The target is nucleoside-diphosphate kinase from Pseudomonas.

Target sequence: MSRNRTFILVKPDAVHRGLVGNIVSRFESCGFKFVAMKMIQMTDDIFYGLYPSIKGKVFHDQFYALMNSGPSVALVLEGHQAVKSAFDISGPSRSPELDTTNSIRKSFALWTGADVIHRADSVEDANAQIELVFTPQELFSYYKLGEEFTSQEAWDAYGSRWS

Starting minibinder sequence: GEPIDPKEFLEAASFLLRMAELRGGAELFTKEEFEEMYEEGEEAFKDNPELKEEFLEIMRRLENQ

Structure prediction before any mutation:
């Protein structure tokens, strides 16, 4: 129940700037379990599935062009409250320079600027975006060392087994 | 049409601001397009003052490119 999955997209500007490894490493070091990862070229089905209200808006043409300007890297992450945790790690939508947290957006703003990732806003959005981008065969089930210690209660229970 | 989702608007605007900053201030929008963005934002964020404040800061920075 508390473990869920979230969808992350590393946008084309981050790929172009060589930031993919840095972004993936940040999520990995925060304890997320990687369920899927692939490089994709944006398609209209994916673009309008991620941004269903953008069509016909003043931003559309420039945002569409930038999102189609090169490949993206799509990720599925699993963890304790993964949607909330990934949202917190990625930082708010507003200017990364004004972000008071040690977020991915703030860290990369200090180096290169720009909003470098898309993240799901809710569990429902995450599930829809995962289904939009990945087939079931691209999602993996495995044991990641330490995944059972995603809360203090689970960690305490594990430790008492060995005492 | 239907108003844009505030979160989609903020994501698009923030991304475009970053691309403008990286390109050294290349103009992305005409004055008329900026007016349209403010009008769309007023409607999109009417019920969410915290996101509206974020939107307005992004717009101010876009205009100062």
């Amino acid at each position: 129940m508390s473990r869920n999955r979230t969808f992350i997209l590393v946008k084309p500007d981050a790929v172009h700037r060589g930031l993919v490894g840095n972004i993936v490493s940040r999520f990995e070091s925060c304890g997320f379990k990687f369920v899927a990862m692939k490089m994709i070229q944006m398609t209209d089905d994916i673009f309008y599935g991620l941004y269903p209200s953008i069509k016909g808006k003043v931003f559309h043409d420039q945002f569409y062009a930038l999102m189609n300007s090169g490949p993206s890297v799509a990720l599925v992450l699993e963890g304790h409250q993964a949607v909330k945790s990934a949202f917190d790690i990625s930082g708010p939508s507003r200017s990364p320079e004004l972000d008071t947290t040690n977020s991915i957006r703030k860290s990369f703003a200090l180096w290169t600027g720009a909003d470098v990732i898309h993240r799901a806003d809710s569990v429902e959005d995450a599930n829809a975006q995962i289904e939009l981008v990945f087939t079931p065969q691209e999602l993996f089930s495995y044991y990641k060392l330490g995944e059972e210690f995603t809360s203090q209660e689970a960690w305490d229970a594990y430790g008492s087994r060995w005492s | 049409g239907e108003p844009i989702d505030p979160k989609e608007f903020l994501e698009a605007a923030s991304f475009l601001l970053r691309m403008a900053e990286l390109r050294g201030g290349a103009e992305l929008f005409t004055k008329e397009e900026f007016e349209e963005m403010y009008e769309e934002g007023e409607e999109a964020f009417k019920d969410n003052p915290e996101l509206k404040e974020e939107f307005l800061e992004i717009m101010r920075r876009l205009e100062n490119q």

All structures and outcomes here are computed predictions, and none has been tested experimentally.

## Candidate 1

What happens when the binder has tyrosine in place of Phe9, asparagine in place of Arg18 and glutamine in place of Glu33? In the first helix, Phe9 touches target Phe59, while Arg18 hydrogen-bonds to target Ser95 and touches Asp115. Glu33, in the second helix, meets target Val58.

Prediction: Binding is expected to strengthen, and this becomes the current lead. Tyr9 and Gln33 keep the same partners, while Asn18 hydrogen-bonds to the target's Asp13 and Asp115 backbone. A short amide may suit this polar spot, though any of the edits could contribute.

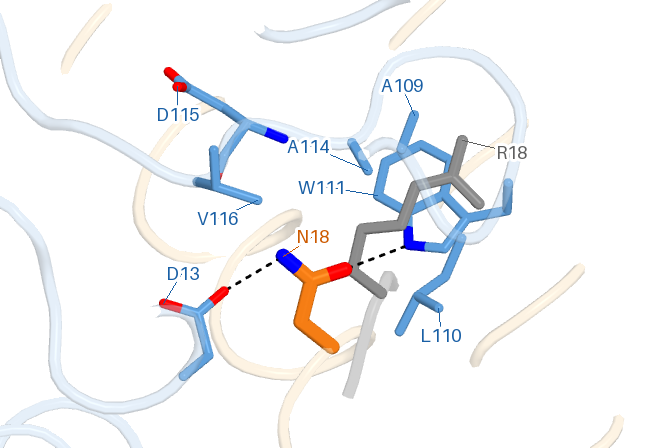
Asparagine (orange) in place of Arg18 (gray), with target residues including Asp13 and Asp115 in blue. Dashes in these pictures mark polar contacts in a single prediction; the text goes by what most predictions agree on, which may be fewer bonds.

## Candidate 2

What about isoleucine in place of Tyr9, glycine in place of Glu11 and tyrosine in place of Phe29? Tyr9 and the loop residue Phe29 both touch target Phe59. Glu11 forms a salt bridge with target Lys11 and hydrogen bonds with Tyr51 and His118.

Prediction: The computed effect is strongly negative, and no reliable bound arrangement emerges. Glycine probably both dismantles the polar network and loosens the first helix.

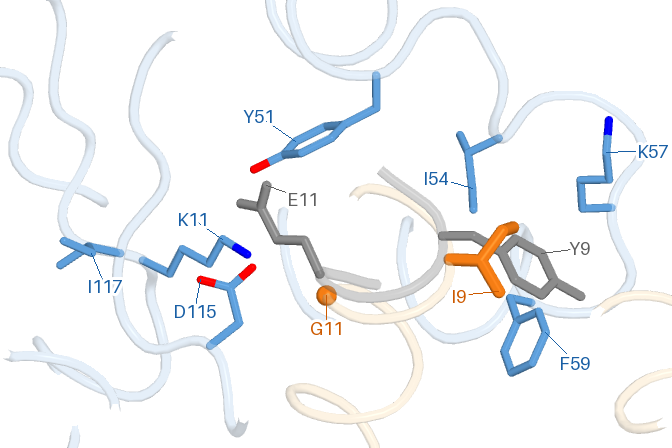
Glycine in place of Glu11 and isoleucine in place of Tyr9, near target Lys11, Tyr51 and Phe59.

## Candidate 3

How does the binder fare with lysine in place of Ser14, glutamate in place of Phe15 and glutamine in place of Glu54? Ser14 hydrogen-bonds to the target's Asp115 backbone, and Glu54 touches its Arg94. Phe15 nestles among target Lys11, Pro12, Asp13, Phe63, Leu66 and Met67.

Prediction: Expected affinity falls sharply. Glu15 forms a salt bridge with target Lys11 but sits near the like-charged Asp13, Lys14 only grazes the target, and Gln54 loses contact. A charge seems a poor substitute for a ring in this partly hydrophobic pocket.

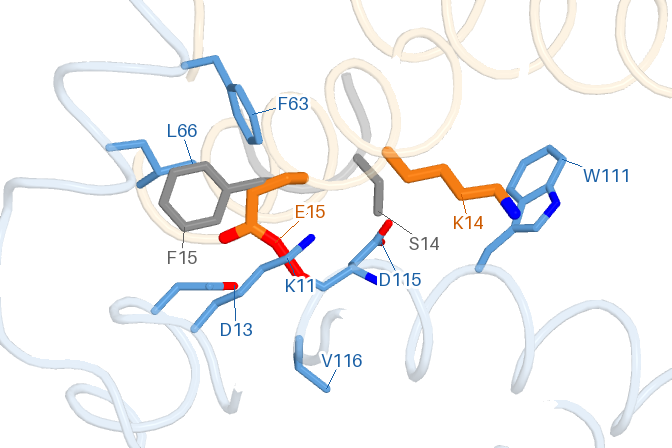
Glutamate in place of Phe15 and lysine in place of Ser14, near target Lys11, Asp13 and Asp115.

## Candidate 4

What follows from asparagine in place of Lys7, proline in place of Lys46 and aspartate in place of Glu50? Only Lys7 steadily touches the target, at Asp121.

Prediction: These edits are predicted to weaken binding greatly. Asn7 hydrogen-bonds to target Asp121, but binder Glu2 loses its backbone bond to target Lys57. The contacts hardly explain so large a drop; proline may distort the loop before the third helix.

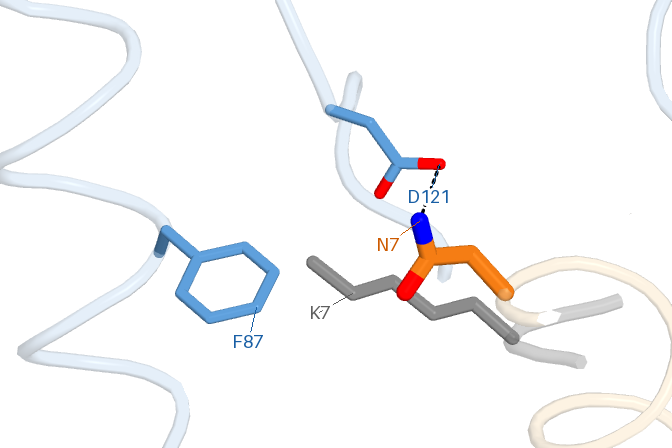
Asparagine in place of Lys7, beside target Phe87 and Asp121.

## Candidate 5

What comes of leucine in place of Tyr9, valine in place of Phe15 and valine in place of Phe55? Phe15 fills the pocket by target Phe63, while Tyr9 and the third helix's Phe55 rest against target Phe59.

Prediction: Modelled binding is far weaker, and the binder's placement is uncertain. Exchanging three aromatic rings for smaller side chains probably leaves gaps along the hydrophobic face.

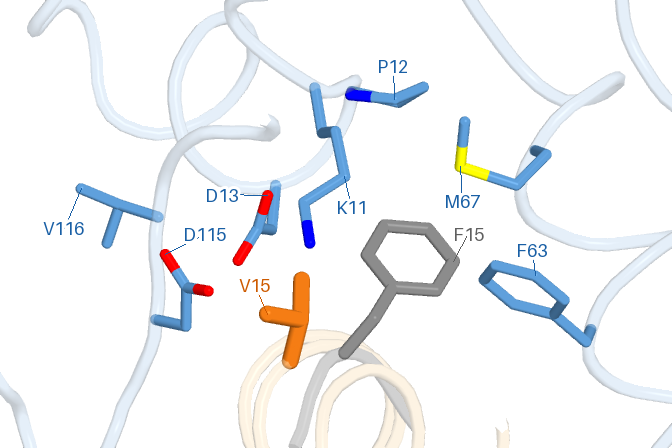
Valine in place of Phe15, overlaid on the current lead's pose near target Pro12, Phe63 and Met67.

## Candidate 6

What if the binder carries valine in place of Pro3, glutamine in place of Leu10 and leucine in place of Ala12? Pro3 and Leu10 brush target Ser53 and Ser93 respectively, and Ala12 lies against target Phe59 and Phe63.

Prediction: A large loss of affinity is expected. Val3 and Gln10 make no lasting contact. Leu12 additionally reaches target Ile54, and Glu11 gains a salt bridge to target Arg119, but binder Asp5 and Glu8 lose hydrogen bonds to target Ser53. Leucine's bulk or the missing proline may shift the binder's N-terminal end.

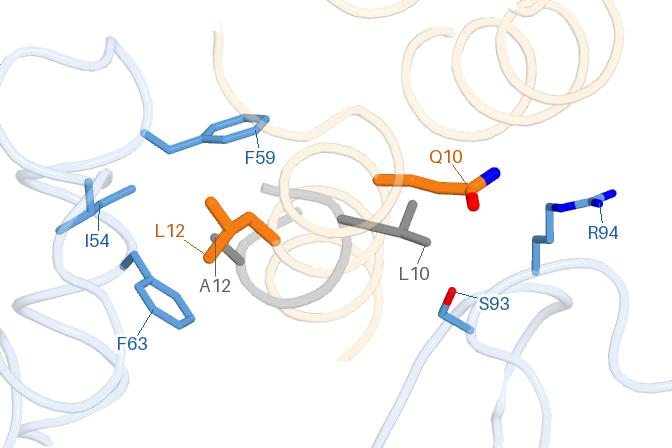
Leucine in place of Ala12 and glutamine in place of Leu10, near target Ile54, Phe63 and Ser93.

## Candidate 7

How does binding respond to leucine in place of Lys7, isoleucine in place of Glu11 and aspartate in place of Leu22? Lys7 touches target Asp121, Glu11 pairs with target Lys11, and Leu22 lies against target Asp13, His16 and Arg17.

Prediction: The predicted effect is severely negative, with no dependable pose. Isoleucine cannot make glutamate's polar bonds, and Asp22 may be repelled by target Asp13.

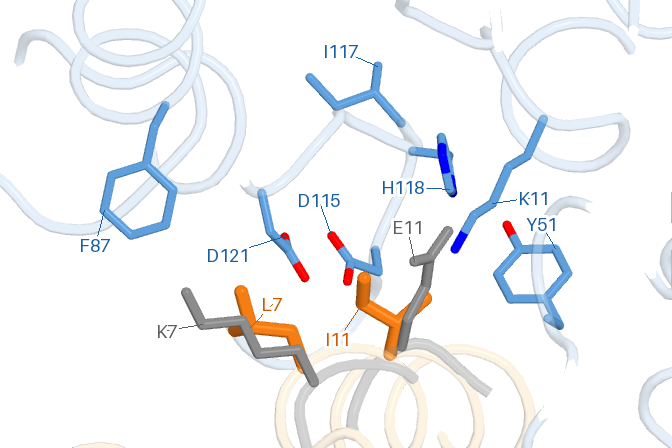
Isoleucine in place of Glu11 and leucine in place of Lys7, near target Lys11, His118 and Asp121.

## Candidate 8

What is the effect of methionine in place of Ala12, arginine in place of Asn18 and phenylalanine in place of Leu22? Ala12 faces target Phe59 and Phe63, while Asn18 and Leu22 both contact target Asp13.

Prediction: This combination is expected to reduce affinity greatly, and its contacts cannot be assigned reliably. All three side chains grow, so crowding may keep the first helix from seating.

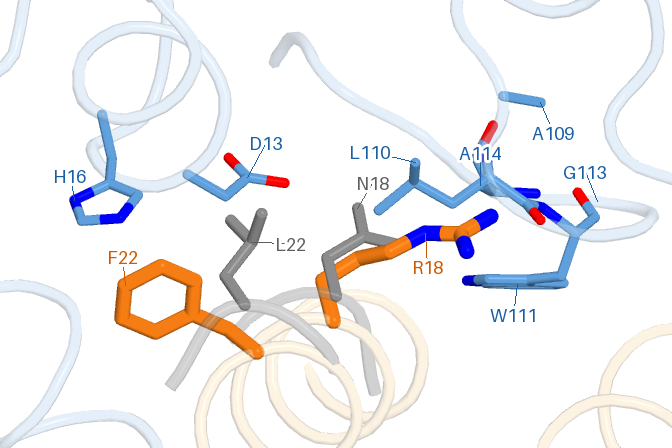
Arginine in place of Asn18 and phenylalanine in place of Leu22, overlaid on the current lead's pose near target Asp13 and His16.

## Candidate 9

What about isoleucine in place of Leu17 and tyrosine in place of both Met19 and Leu22? Leu17 has no regular target partner. Met19 touches target Asp13 and Leu66, and Leu22 spans target Asp13, His16 and Arg17.

Prediction: Computed binding weakens markedly. Ile17 stays off the interface, both tyrosines lose target Asp13, and binder Glu11 and Phe15 give up some packing. The rigid rings may nudge the helix out of position.

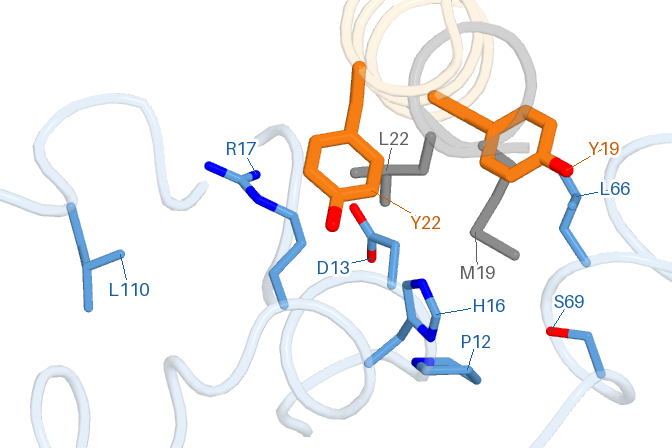
Tyrosine in place of Leu22 and Met19, near target Asp13, His16, Arg17 and Leu66.

## Candidate 10

What happens with asparagine in place of Asp5, lysine in place of Glu27 and alanine in place of Lys46? Of these loop residues only Asp5 engages the target, bonding through its backbone to target Ser53 while lying near the acidic Asp121.

Prediction: The edits are expected to enhance affinity, and all three enter the current lead. Asn5 keeps the backbone bond, Lys27 and Ala46 remain out of contact, and binder Leu28 gains packing against target Gln62. Relief of charge repulsion is a plausible reason, though it is not isolated.

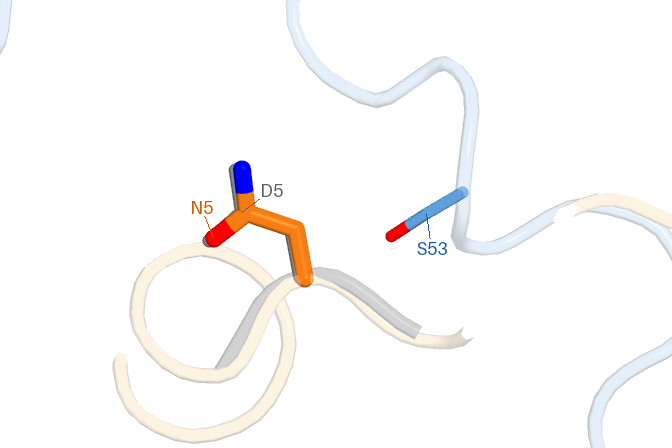
Asparagine in place of Asp5, beside target Ser53.

## Candidate 11

What results from valine in place of Tyr9, asparagine in place of Glu11 and threonine in place of Ser14? Tyr9 meets target Phe59, Glu11 bonds to target Lys11, Tyr51 and His118, and Ser14 now skims target Asp115.

Prediction: Binding is predicted to be much weaker. Val9 retains its partner and Thr14 touches target Ala114 and Asp115. Asn11 hydrogen-bonds to target Lys11, but the salt bridge and the other hydrogen bonds disappear, suggesting that glutamate's charge and reach matter.

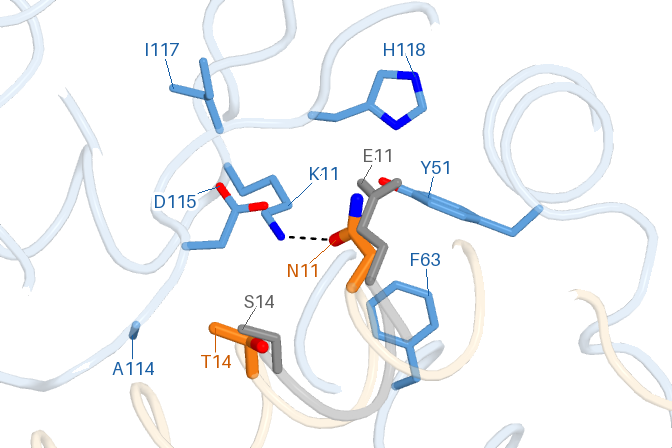
Asparagine in place of Glu11 and threonine in place of Ser14, near target Lys11, Tyr51 and Asp115.

## Candidate 12

How does the binder do with methionine in place of Glu2, glutamine in place of Ser14 and arginine in place of Glu53? Glu2's backbone bonds to target Lys57, Ser14 grazes target Asp115, and Glu53 has no stable target contact.

Prediction: The predicted effect is positive, making this the current lead. Met2 keeps the backbone bond and settles against target Pro52 and Ser53, while Gln14 rests on target Asp115. Arg53 remains uninvolved in contacts. The added packing may explain the gain.

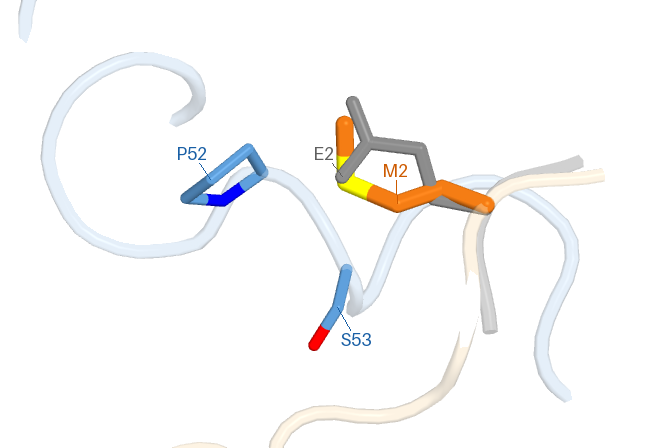
Methionine in place of Glu2, beside target Pro52 and Ser53.

## Candidate 13

What about methionine in place of Arg23, alanine in place of Glu35 and methionine in place of Gln65? Arg23 lightly brushes target Leu66, and the others lie outside the interface.

Prediction: These edits are predicted to strengthen binding and are carried forward. Their own contacts are unchanged and do not explain the gain. Elsewhere, binder Met19 takes over from Leu22 against target His16, and target Phe59 gains binder Met59 while losing Ala12, so the helices may have resettled.

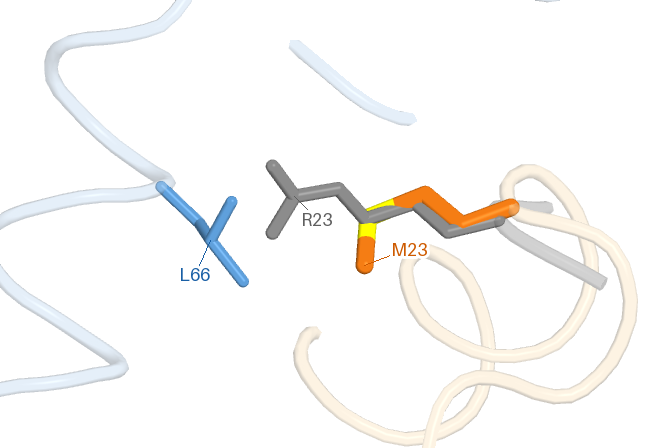
Methionine in place of Arg23, beside target Leu66.

## Candidate 14

What follows from aspartate in place of Met2, histidine in place of Phe15 and isoleucine in place of Glu57? Met2 contacts target Pro52, Ser53 and Lys57, Phe15 occupies its pocket, and Glu57 has no steady partner on the target.

Prediction: Expected affinity drops steeply. Asp2 scarcely reaches target Lys57, although Ile57 finds target Pro96. His15 hydrogen-bonds to the target's Lys11 and Asp115 backbone but leaves Phe63, Leu66 and Met67. The new polar bonds apparently cannot repay the lost packing.

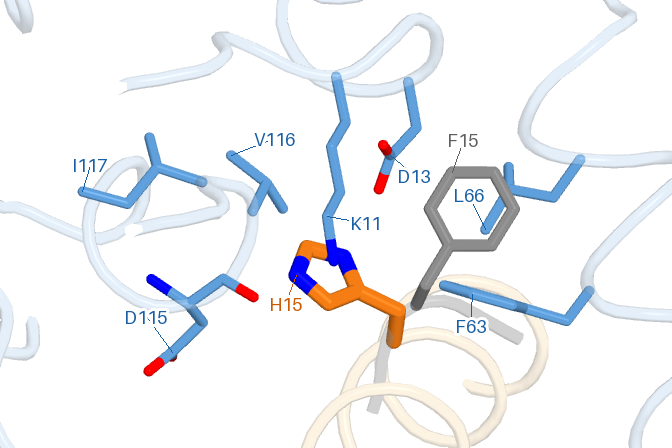
Histidine in place of Phe15, among target Lys11, Phe63, Asp115 and Val116.

## Candidate 15

What if there is serine in place of Glu8, glutamine in place of Phe15 and valine in place of Leu16? Glu8 hydrogen-bonds to target Ser53, while Phe15 and Leu16 cover the patch around target Phe63.

Prediction: The modelled effect is strongly negative. Val16 keeps its partners, but Ser8 makes only glancing contact. Gln15 bonds to target Lys11 and Asp13 while losing Pro12 and Met67, and binder Asn18 lets go of target Asp13. Several anchors probably loosen together.

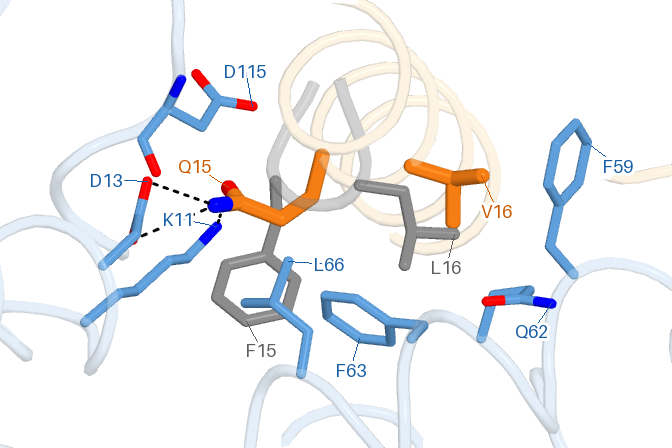
Glutamine in place of Phe15 and valine in place of Leu16, near target Lys11, Asp13 and Phe63.

## Candidate 16

What comes of methionine in place of Glu8 and leucine in place of both Glu40 and Arg53? Glu8 bonds to the side chain and backbone of target Ser53, and Glu40 to the backbone of target Val58. Arg53 sits off the interface.

Prediction: Binding is predicted to weaken drastically, with no trustworthy placement of the binder. A likely cause is that nonpolar side chains cannot replace the glutamates' hydrogen bonds.

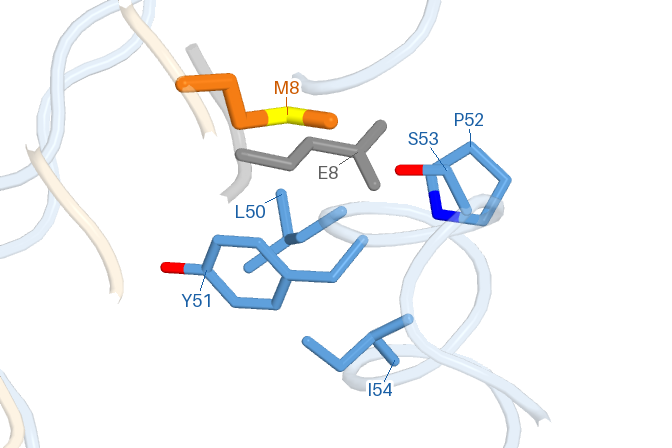
Methionine in place of Glu8, near target Tyr51, Ser53 and Ile54.

## Candidate 17

How does binding respond to tryptophan in place of Met2, aspartate in place of Glu8 and alanine in place of Leu28? Met2 and Glu8 both contact target Pro52 and Ser53, and Leu28's backbone bonds to target Gln62.

Prediction: The edits are expected to reduce affinity sharply, leaving the bound arrangement unresolved. Aspartate keeps the charge but may be too short to reach target Ser53; the bulky tryptophan or smaller alanine could also contribute.

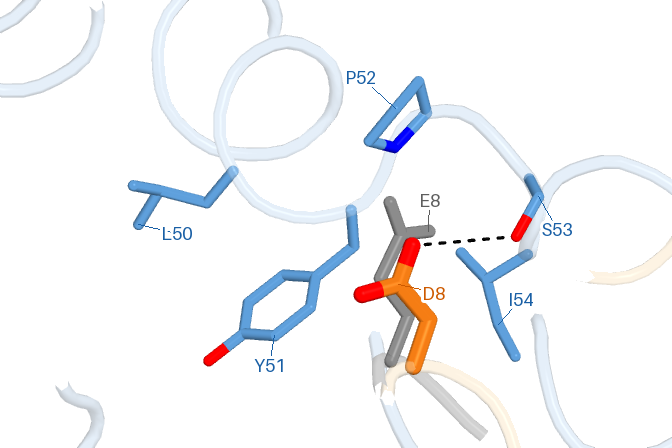
Aspartate in place of Glu8, near target Pro52, Ser53 and Ile54.

## What does this target want from a binder?

The best design is candidate 13, which also carries the edits of candidates 1, 10 and 12. It is predicted to bind far better than the starting design, with a confidently modelled interface.

Final sequence: GMPINPKEYLEAAQFLLNMAELMGGAKLFTKEQFAEMYEEGEEAFADNPELKREFLEIMRRLENM

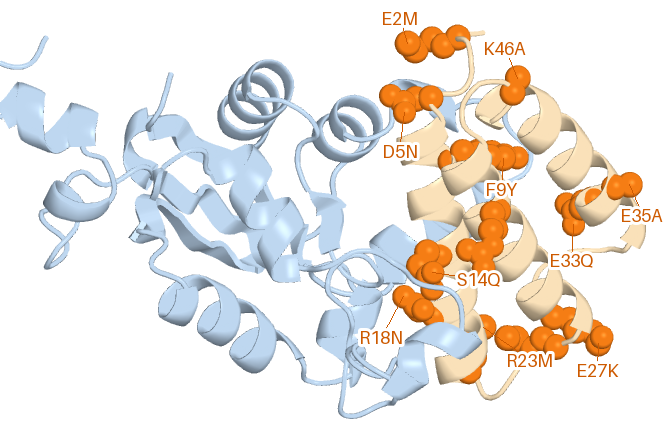
The final complex, with the target pale blue, the binder pale orange and side chains that differ from the start as orange spheres.

Because edits always come in groups, each position's role is an inference. The predictions favor a first helix anchored by Glu8, which hydrogen-bonds to target Ser53; Glu11, which engages target Lys11, Tyr51 and His118; and Phe15, which fills the pocket by target Phe63, Leu66 and Met67. Alongside these, they favor a small Ala12, a short amide at position 18 facing target Asp13, and the nonaromatic, hydrophobic Met19 and Leu22.

They also favor hydrophobic cover for target Phe59, supplied by binder Tyr9, Leu16, Phe29, Met37, Phe55 and Met59. At the edges, the preferred binder has methionine at position 2, a neutral residue at 5, glutamine at 14 and glutamate at 40.

The predictions argue against shortening or neutralizing Glu8 and Glu11, making position 15 small or polar, and adding bulk at positions 12, 18, 19 and 22. A new hydrogen bond or salt bridge is no assurance of better predicted binding when established packing is lost along with it.